Client: A lone histidine sits among the helical residues of this site on a DUF4404 family protein from a Myxococcales bacterium. What does a binder need there?

The target sequence is: MPRKRLQEALDALHQQLESTEELGAEDREALVEAIKDIQKALSVSRTAPPSSEGALSRRVYSLIEDLESSHPKVADLLRNVSESLANLGI

The starting design, an 87-residue minibinder, is: PTEEEVEAKVEEKLKGLDEEERLFTIDTVGAAAFAFRATGDKEKLVREFREMAEKNAGVSYIRDAWLLGALMIEALAEERARRERNN

The predicted pose of the binder on its target:
């Protein structure tokens, strides 16, 4: 199921982040907001902000670009998250 | 609450959940822990997680996941404060 694939990608991301240090402050904050928004979107009540379409995608793409050199494992996991989000139409 | 006590509450809640509900719960608590470790903003995060639990009161596993996230934030904040007092 598409939701399960996104949740598995998020689980892999969280596991990697537990061992990841040296993230810049801006990257940490952008990750926090992206992860919170994804969890909100997965809630049955559908409380995600509708006027913010593209903001979540832009945040994820910016993070991938920013982290590709210094944290390639995190960037790869964010690509998996991005693909799973696209499959759900988020 | 201590982090161990919250983890025990999470494990107890997981017993009645199917695989997707377990993943949602684990990921929500994981998001809470990451957000607190990254920002340290206990008050804002607890408020946000409790608000999401309230918005989702009609679906018990979703409400519980957000509440467990708020509890995790409180536990991590208390541990940080305890550590700072011992210095």
């Amino acid at each position: 199921m598409p939701r399960k694939r996104l949740q598995e990608a998020l689980d892999a991301l969280h596991q990697q982040l537990e061992s990841t240090e040296e993230l810049g402050a801006e990257d940490r904050e952008a990750l926090v907001e992206a992860i919170k928004d994804i969890q909100k979107a997965l809630s049955v009540s559908r409380t995600a902000p509708p006027s913010s379409e593209g903001a979540l995608s832009r945040r994820v793409y910016s993070l991938i670009e920013d982290l590709e050199s210094s944290h390639p494992k995190v960037a790869d996991l964010l690509r998996n998250v991005s693909e799973s989000l696209a499959n759900l139409g988020i | 609450p201590t982090e161990e006590e919250v983890e025990a509450k999470v494990e107890e809640k997981l017993k009645g959940l199917d695989e997707e509900e377990r993943l949602f719960t684990i990921d929500t608590v994981g998001a809470a822990a990451f957000a607190f470790r990254a920002t340290g903003d206990k008050e804002k995060l607890v408020r946000e997680f409790r608000e999401m639990a309230e918005k989702n009161a009609g679906v018990s596993y979703i409400r519980d996941a957000w509440l467990l996230g708020a509890l995790m934030i409180e536990a991590l904040a208390e541990e940080r404060a305890r550590r700072e007092r011992n210095n």

Consultant: That histidine is the target's H14. The binder's helix 2 runs past it and makes most of the contacts, supported by helices 3 and 4. Every structure and binding effect here is inferred by computation, not observed.

Client: The first candidate combines T28->E in helix 2 with E48->W in helix 3. What do those residues do?

Consultant: T28 hydrogen-bonds to target Q39, and E48 forms a salt bridge with target K36. The candidate ranks far lower, with no reliable placement on the target. Disturbing both polar contacts may be responsible, but their effects can't be separated.

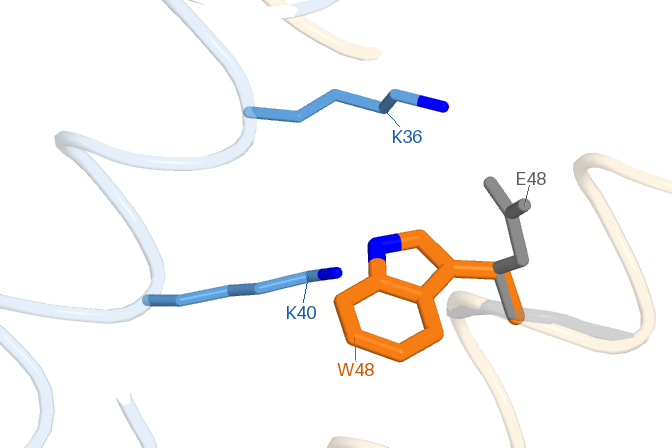
E48->W is overlaid on the earlier pose near target K36 and K40, with the old side chain gray, the new one orange and target residues blue. The close-ups each come from a single predicted structure, whose polar contacts are dashed; only those that persist from model to model count as bonds in the text.

Client: What about F34->W in helix 2? The phenylalanine rests against target L17, L31, V32 and I35.

Consultant: That is a predicted gain, and it becomes the best design so far. Tryptophan keeps the first three contacts and trades I35 for target L23 and R28. Its larger ring probably reaches further across this mostly hydrophobic patch.

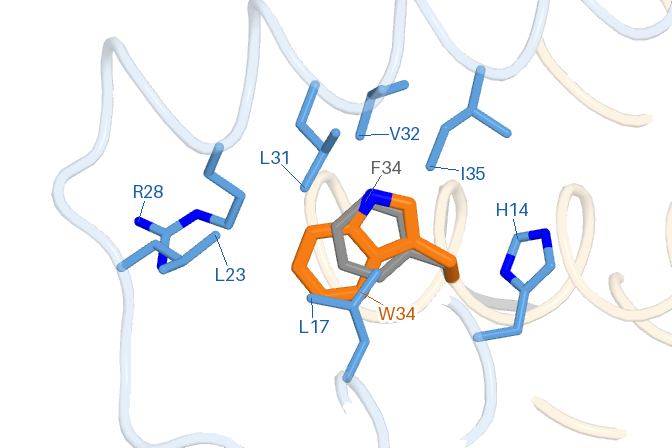
F34->W is shown among target L17, L23, R28, L31, V32 and I35.

Client: Suppose F24->G comes with the reversal W34->F. Binder F24 touches target L42 and S43, and W34 covers the patch you just described.

Consultant: The predicted loss is large, and no dependable complex emerges. Since the starting design docks with F34, suspicion falls on the glycine, which removes a packing ring and tends to loosen helices.

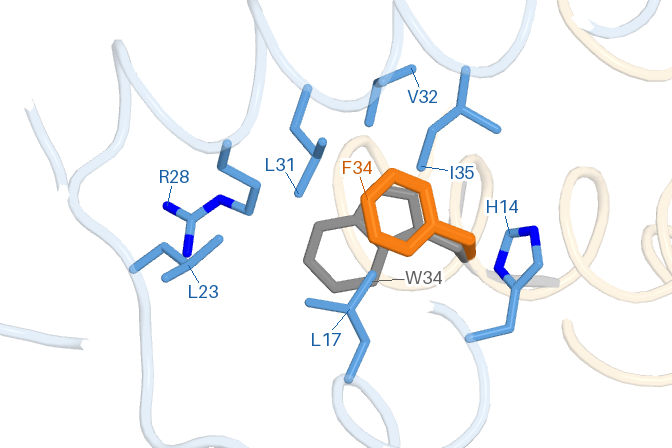
W34->F is superimposed on the earlier pose beside target L17, L31, V32 and I35.

Client: How do E20->D and K44->M fare? Binder E20 forms salt bridges with target R3 and R46, while K44, in helix 3, lies near the similarly charged target K36.

Consultant: They are expected to hurt badly, and the binder's position becomes uncertain. Aspartate may be too short to reach the arginines, though the methionine could also contribute.

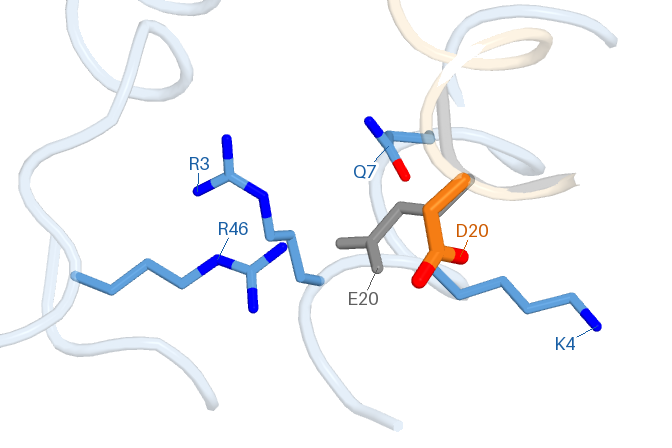
E20->D is laid onto the earlier pose near target R3, K4, Q7 and R46.

Client: And D27->N with G30->R, midway along helix 2?

Consultant: Binder D27 touches target L10 and hydrogen-bonds to the backbone of target D11, putting two negative charges close together, while G30 only grazes H14. Predicted binding is improved, so both mutations join W34 in the best design so far. N27 hydrogen-bonds to the side chain and backbone of target Q7 and contacts L10 and H14. R30 lies against H14 and forms a salt bridge with D11. Together they plausibly turn repulsion into attraction.

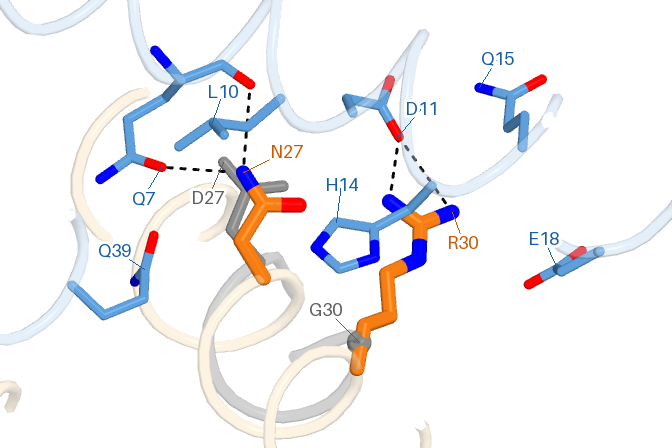
D27->N and G30->R appear with target Q7, L10, D11, H14 and E18.

Client: What happens with L23->F and F24->E? The binder's L23 lies against target Q7, E8 and D11, and its F24 against Q7 and L42.

Consultant: This candidate ranks lower and is set aside. F23 keeps the same partners, while E24 leaves L42 and forms salt bridges with target R3 and R46. The new charge pairs may not repay the lost hydrophobic packing.

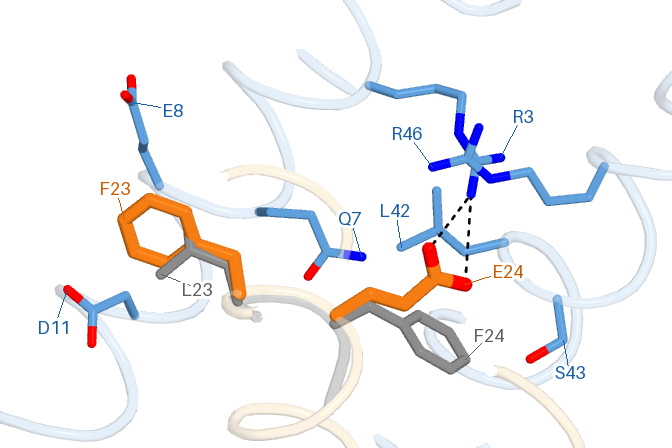
L23->F and F24->E are shown with target R3, Q7, E8, D11, L42 and R46.

Client: Take E19->L with L23->P. Binder E19 pairs with target K4 and sits near E8, and L23 has those same three neighbors.

Consultant: Predicted binding is sharply reduced. L19 makes no lasting contact, P23 touches only target Q7, and binder E20 loses its hold on R3 and K4. Proline probably distorts this end of helix 2, compounding the loss of the K4 salt bridge.

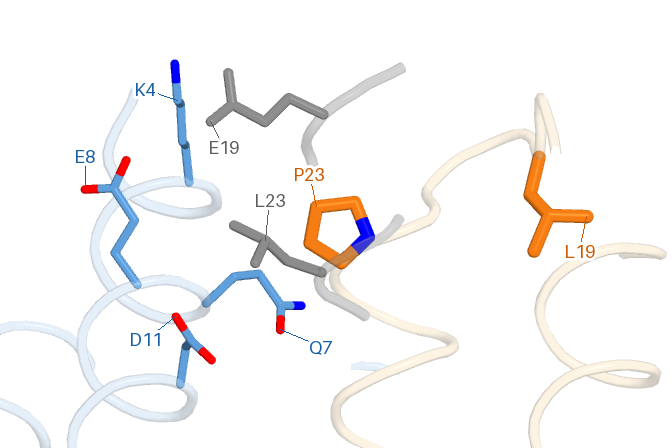
E19->L and L23->P are drawn beside target K4, Q7, E8 and D11.

Client: What of N56->S in helix 3 and W66->T in helix 4? N56 brushes target S43, while W66 hydrogen-bonds to it and leans on Q39 and K40.

Consultant: The pair is predicted to be tolerated, ranking about level, and isn't carried forward. Both new residues merely skim S43, which binder F24 now touches. The tryptophan's contacts seem to matter less than its size suggests.

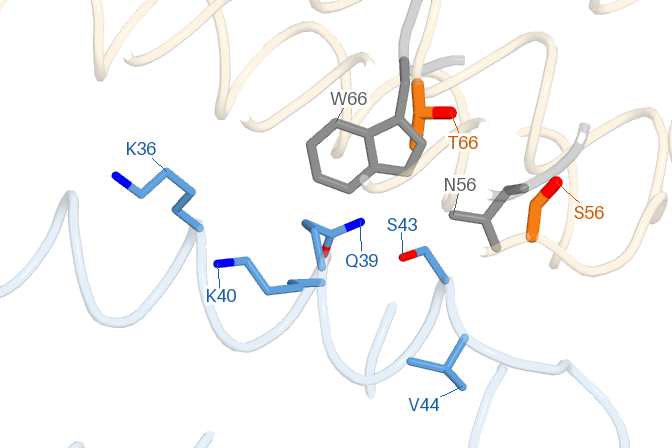
N56->S and W66->T appear near target Q39, K40 and S43.

Client: And K55->A, at a helix 3 position with no consistent target contact?

Consultant: Predicted binding is essentially unchanged, and the lysine stays. Alanine doesn't engage the target either, which probably explains the indifference.

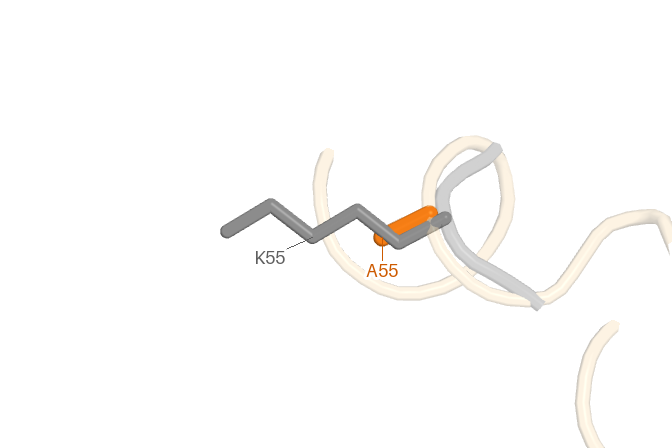
K55->A is shown with no target residue close enough to draw.

Client: Consider L23->Q and W66->Y. The leucine meets target Q7, E8 and D11, and the tryptophan meets Q39, K40 and S43.

Consultant: That brings a large predicted loss. Q23 still touches Q7 and E8, and Y66 hydrogen-bonds to S43 and the Q39 backbone, but binder E19 and E20 lose packing against target R3 and K4. Since position 66 can accept threonine, I suspect the polar replacement for leucine, although tyrosine isn't cleared.

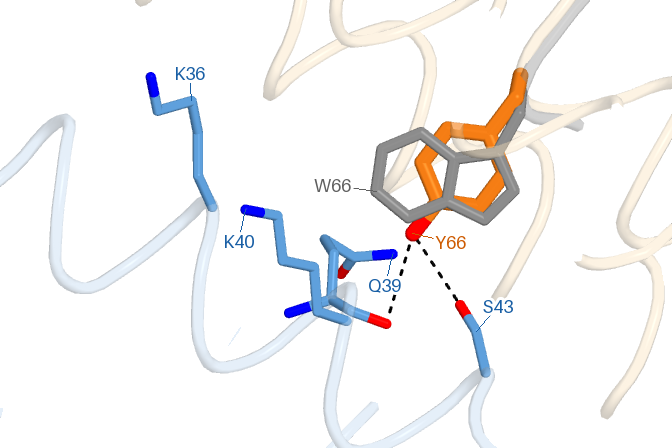
W66->Y is drawn with target K36, Q39, K40 and S43.

Client: What does E48->R do alone, given the glutamate's salt bridge to target K36?

Consultant: It is predicted to be very damaging. Arginine finds a salt bridge with target E33 but brings positive charge close to K36. With target K40 also nearby, this region appears to prefer an acidic partner.

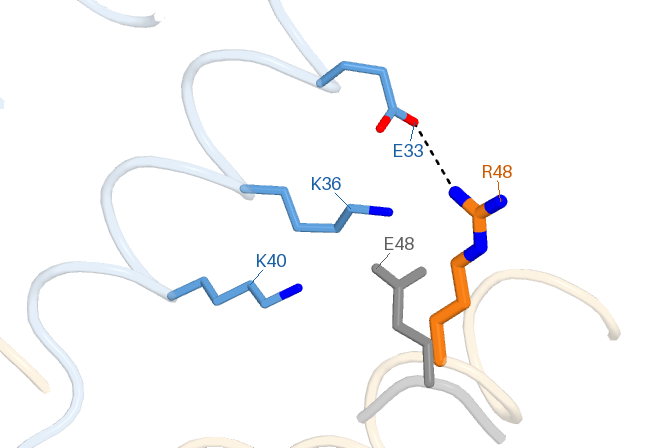
E48->R is shown among target E33, K36 and K40.

Client: How about E20->W with E48->W? Binder E20 pairs with target R3 and touches K4, and E48 pairs with K36.

Consultant: Predicted binding is reduced. W20 nestles against target R3, L6, L42 and L88, and W48 against K36. However, both salt bridges disappear, as does the one from binder E19 to K4. The added packing apparently fails to replace those charge pairs.

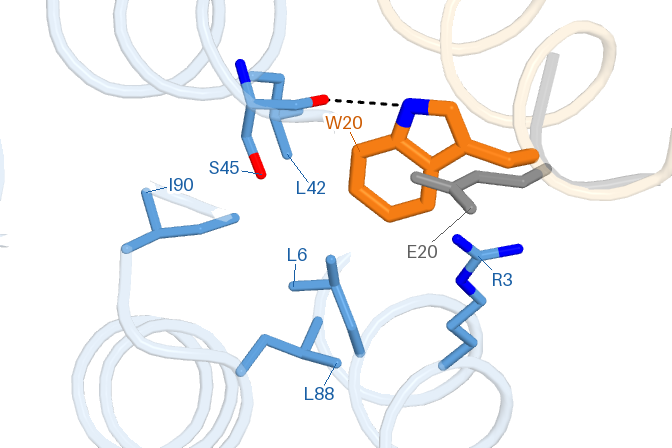
E20->W appears near target R3, L6, L42 and L88, with the old binder laid onto the new pose.

Client: Next come E19->R and F24->W. The glutamate pairs with target K4, and the phenylalanine contacts Q7 and L42.

Consultant: The candidate ranks far below the best design so far. R19 gains a salt bridge to target E8 but faces the positive K4, while W24 keeps the same partners. Repulsion or an awkwardly large ring could be responsible; the contacts don't settle it.

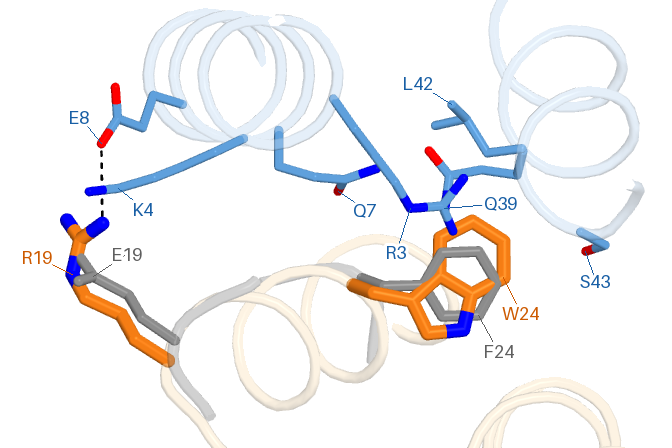
E19->R and F24->W are shown with target K4, Q7, E8 and L42.

Client: And F24->D with N27->S? Both old residues contact target Q7, with F24 also reaching L42, and N27 reaching L10 and H14.

Consultant: These mutations are expected to hurt considerably. D24 forms salt bridges with target R3 and R46, and S27 hydrogen-bonds to Q7 and Q39, but their packing against L42, L10 and H14 is gone. As with glutamate at 24, polar contacts seem a poor exchange for covering that surface.

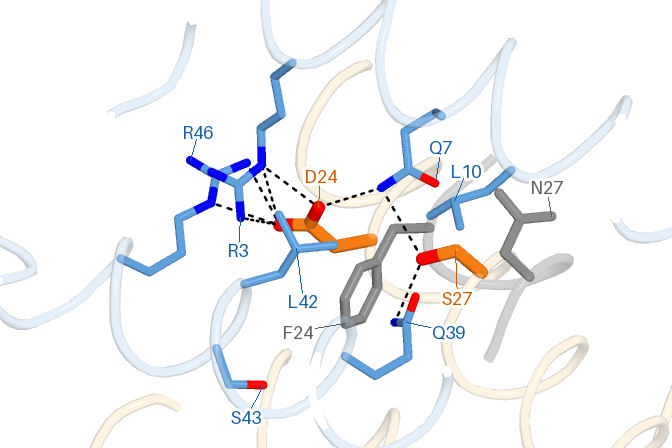
F24->D and N27->S appear with target R3, Q7, L10, Q39, L42 and R46.

Client: What about L14->E with W34->F? Binder L14, in helix 1, has no stable target contact, and W34 now touches target L17, L23, R28 and V32.

Consultant: This candidate ranks higher and becomes the best design so far. E14 stays off the interface, and F34 returns to target L17, L31, V32 and I35. The contacts don't explain the gain, given tryptophan's earlier advantage. The preferred ring may depend on having N27 and R30, or E14 may act indirectly.

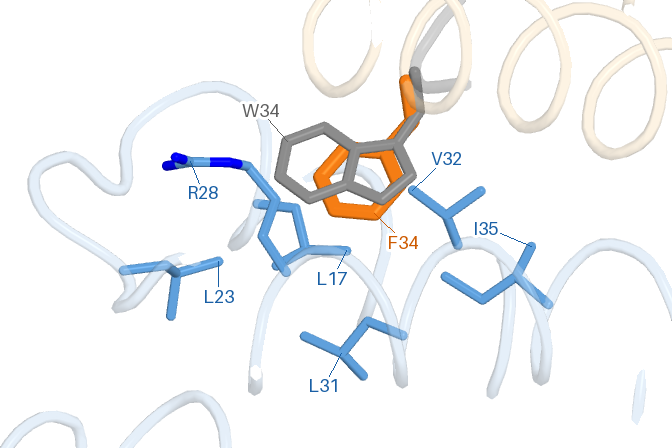
W34->F is drawn among target L17, L23, R28, L31, V32 and I35.

Client: From there, what follows from F24->R and T28->V? F24 still meets target Q7 and L42, and T28 hydrogen-bonds to Q39.

Consultant: A large predicted loss follows. The binder shifts, and although R24 still reaches Q7 and L42, V28 hardly meets Q39 and binder N27 slips off H14. Valine lacks threonine's hydroxyl, which may matter, but arginine could equally drive the shift.

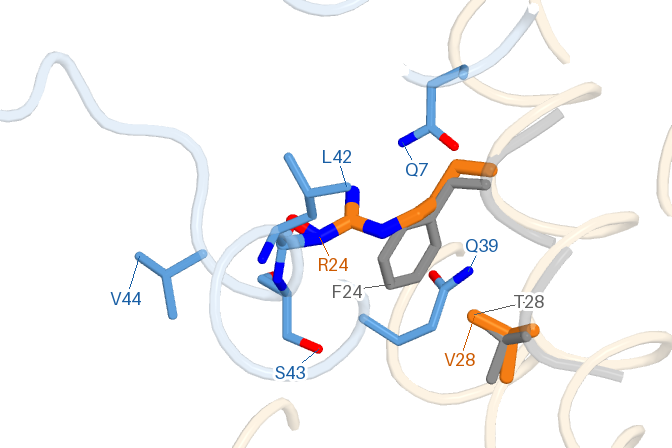
F24->R and T28->V are shown beside target Q7, Q39 and L42.

Client: How do R30->Y and A35->R compare? Binder R30 now bridges target D11 and E18 while lying against H14, and A35 lightly touches V32 and K36.

Consultant: They rank much lower. Y30 keeps H14 but loses both salt bridges, and R35 presses against the positive K36. Binder N27 also loses a hydrogen bond to Q7. Both mutations plausibly worsen the charge match.

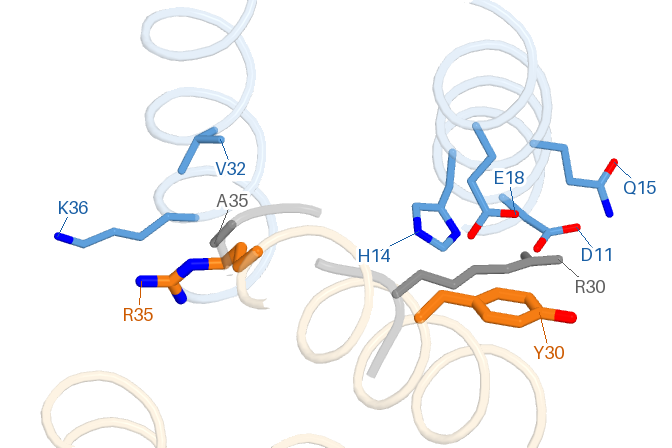
R30->Y and A35->R appear with target D11, H14, E18, V32 and K36.

Client: And F34->L with W66->Q? F34 occupies the target's hydrophobic patch, and W66 contacts Q39, K40 and S43.

Consultant: The combination is predicted to be severely damaging, leaving no trustworthy binding pose. Leucine may cover the patch less well than either aromatic ring, though glutamine's share is unknown.

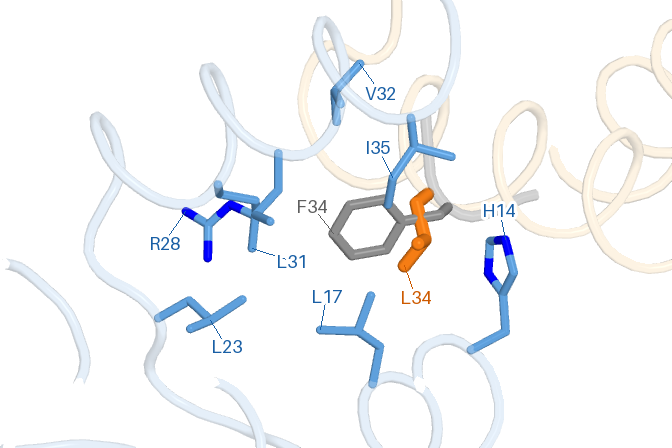
F34->L is overlaid on the earlier pose near target L17, L31, V32 and I35.

Client: Which design is best overall?

Consultant: The one carrying L14->E, D27->N and G30->R, with position 34 back at phenylalanine. It ranks far higher than the start, and its interface is predicted with confidence.

Its sequence is: PTEEEVEAKVEEKEKGLDEEERLFTINTVRAAAFAFRATGDKEKLVREFREMAEKNAGVSYIRDAWLLGALMIEALAEERARRERNN

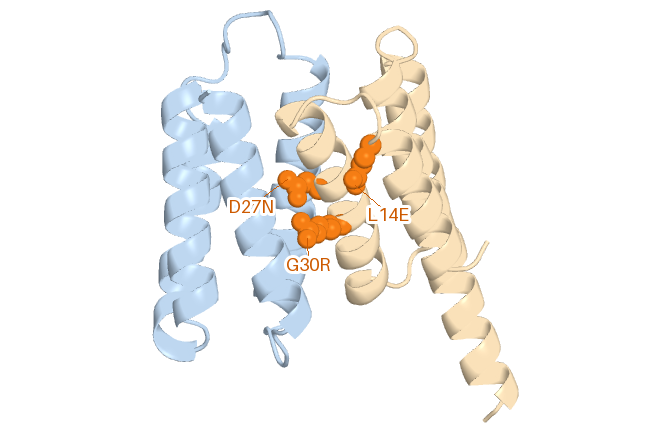
The final complex shows the target in pale blue and the binder in pale orange, with side chains that differ from the start as orange spheres.

Client: So what does this target want from a binder?

Consultant: The predictions favor a helix that matches the target's charges and covers its hydrophobic spots. At the center, they favor neutral N27 together with positive R30, engaging target Q7, D11, H14 and E18. On either side, they favor an aromatic ring at binder position 34 for the patch around target L17 and V32, phenylalanine at 24 against L42, and leucine at 23. Binder E48 suits the target's K36 and K40. Binder E19 and E20 appear to suit K4 and R3, and T28 to suit Q39, though that evidence, like much here, comes from paired mutations.

Binder positions 55, 56 and 66 show some latitude. The predictions argue against glycine or proline in the contact helix, positive charge facing target K36, and exchanging existing packing for salt bridges or existing salt bridges for bulk.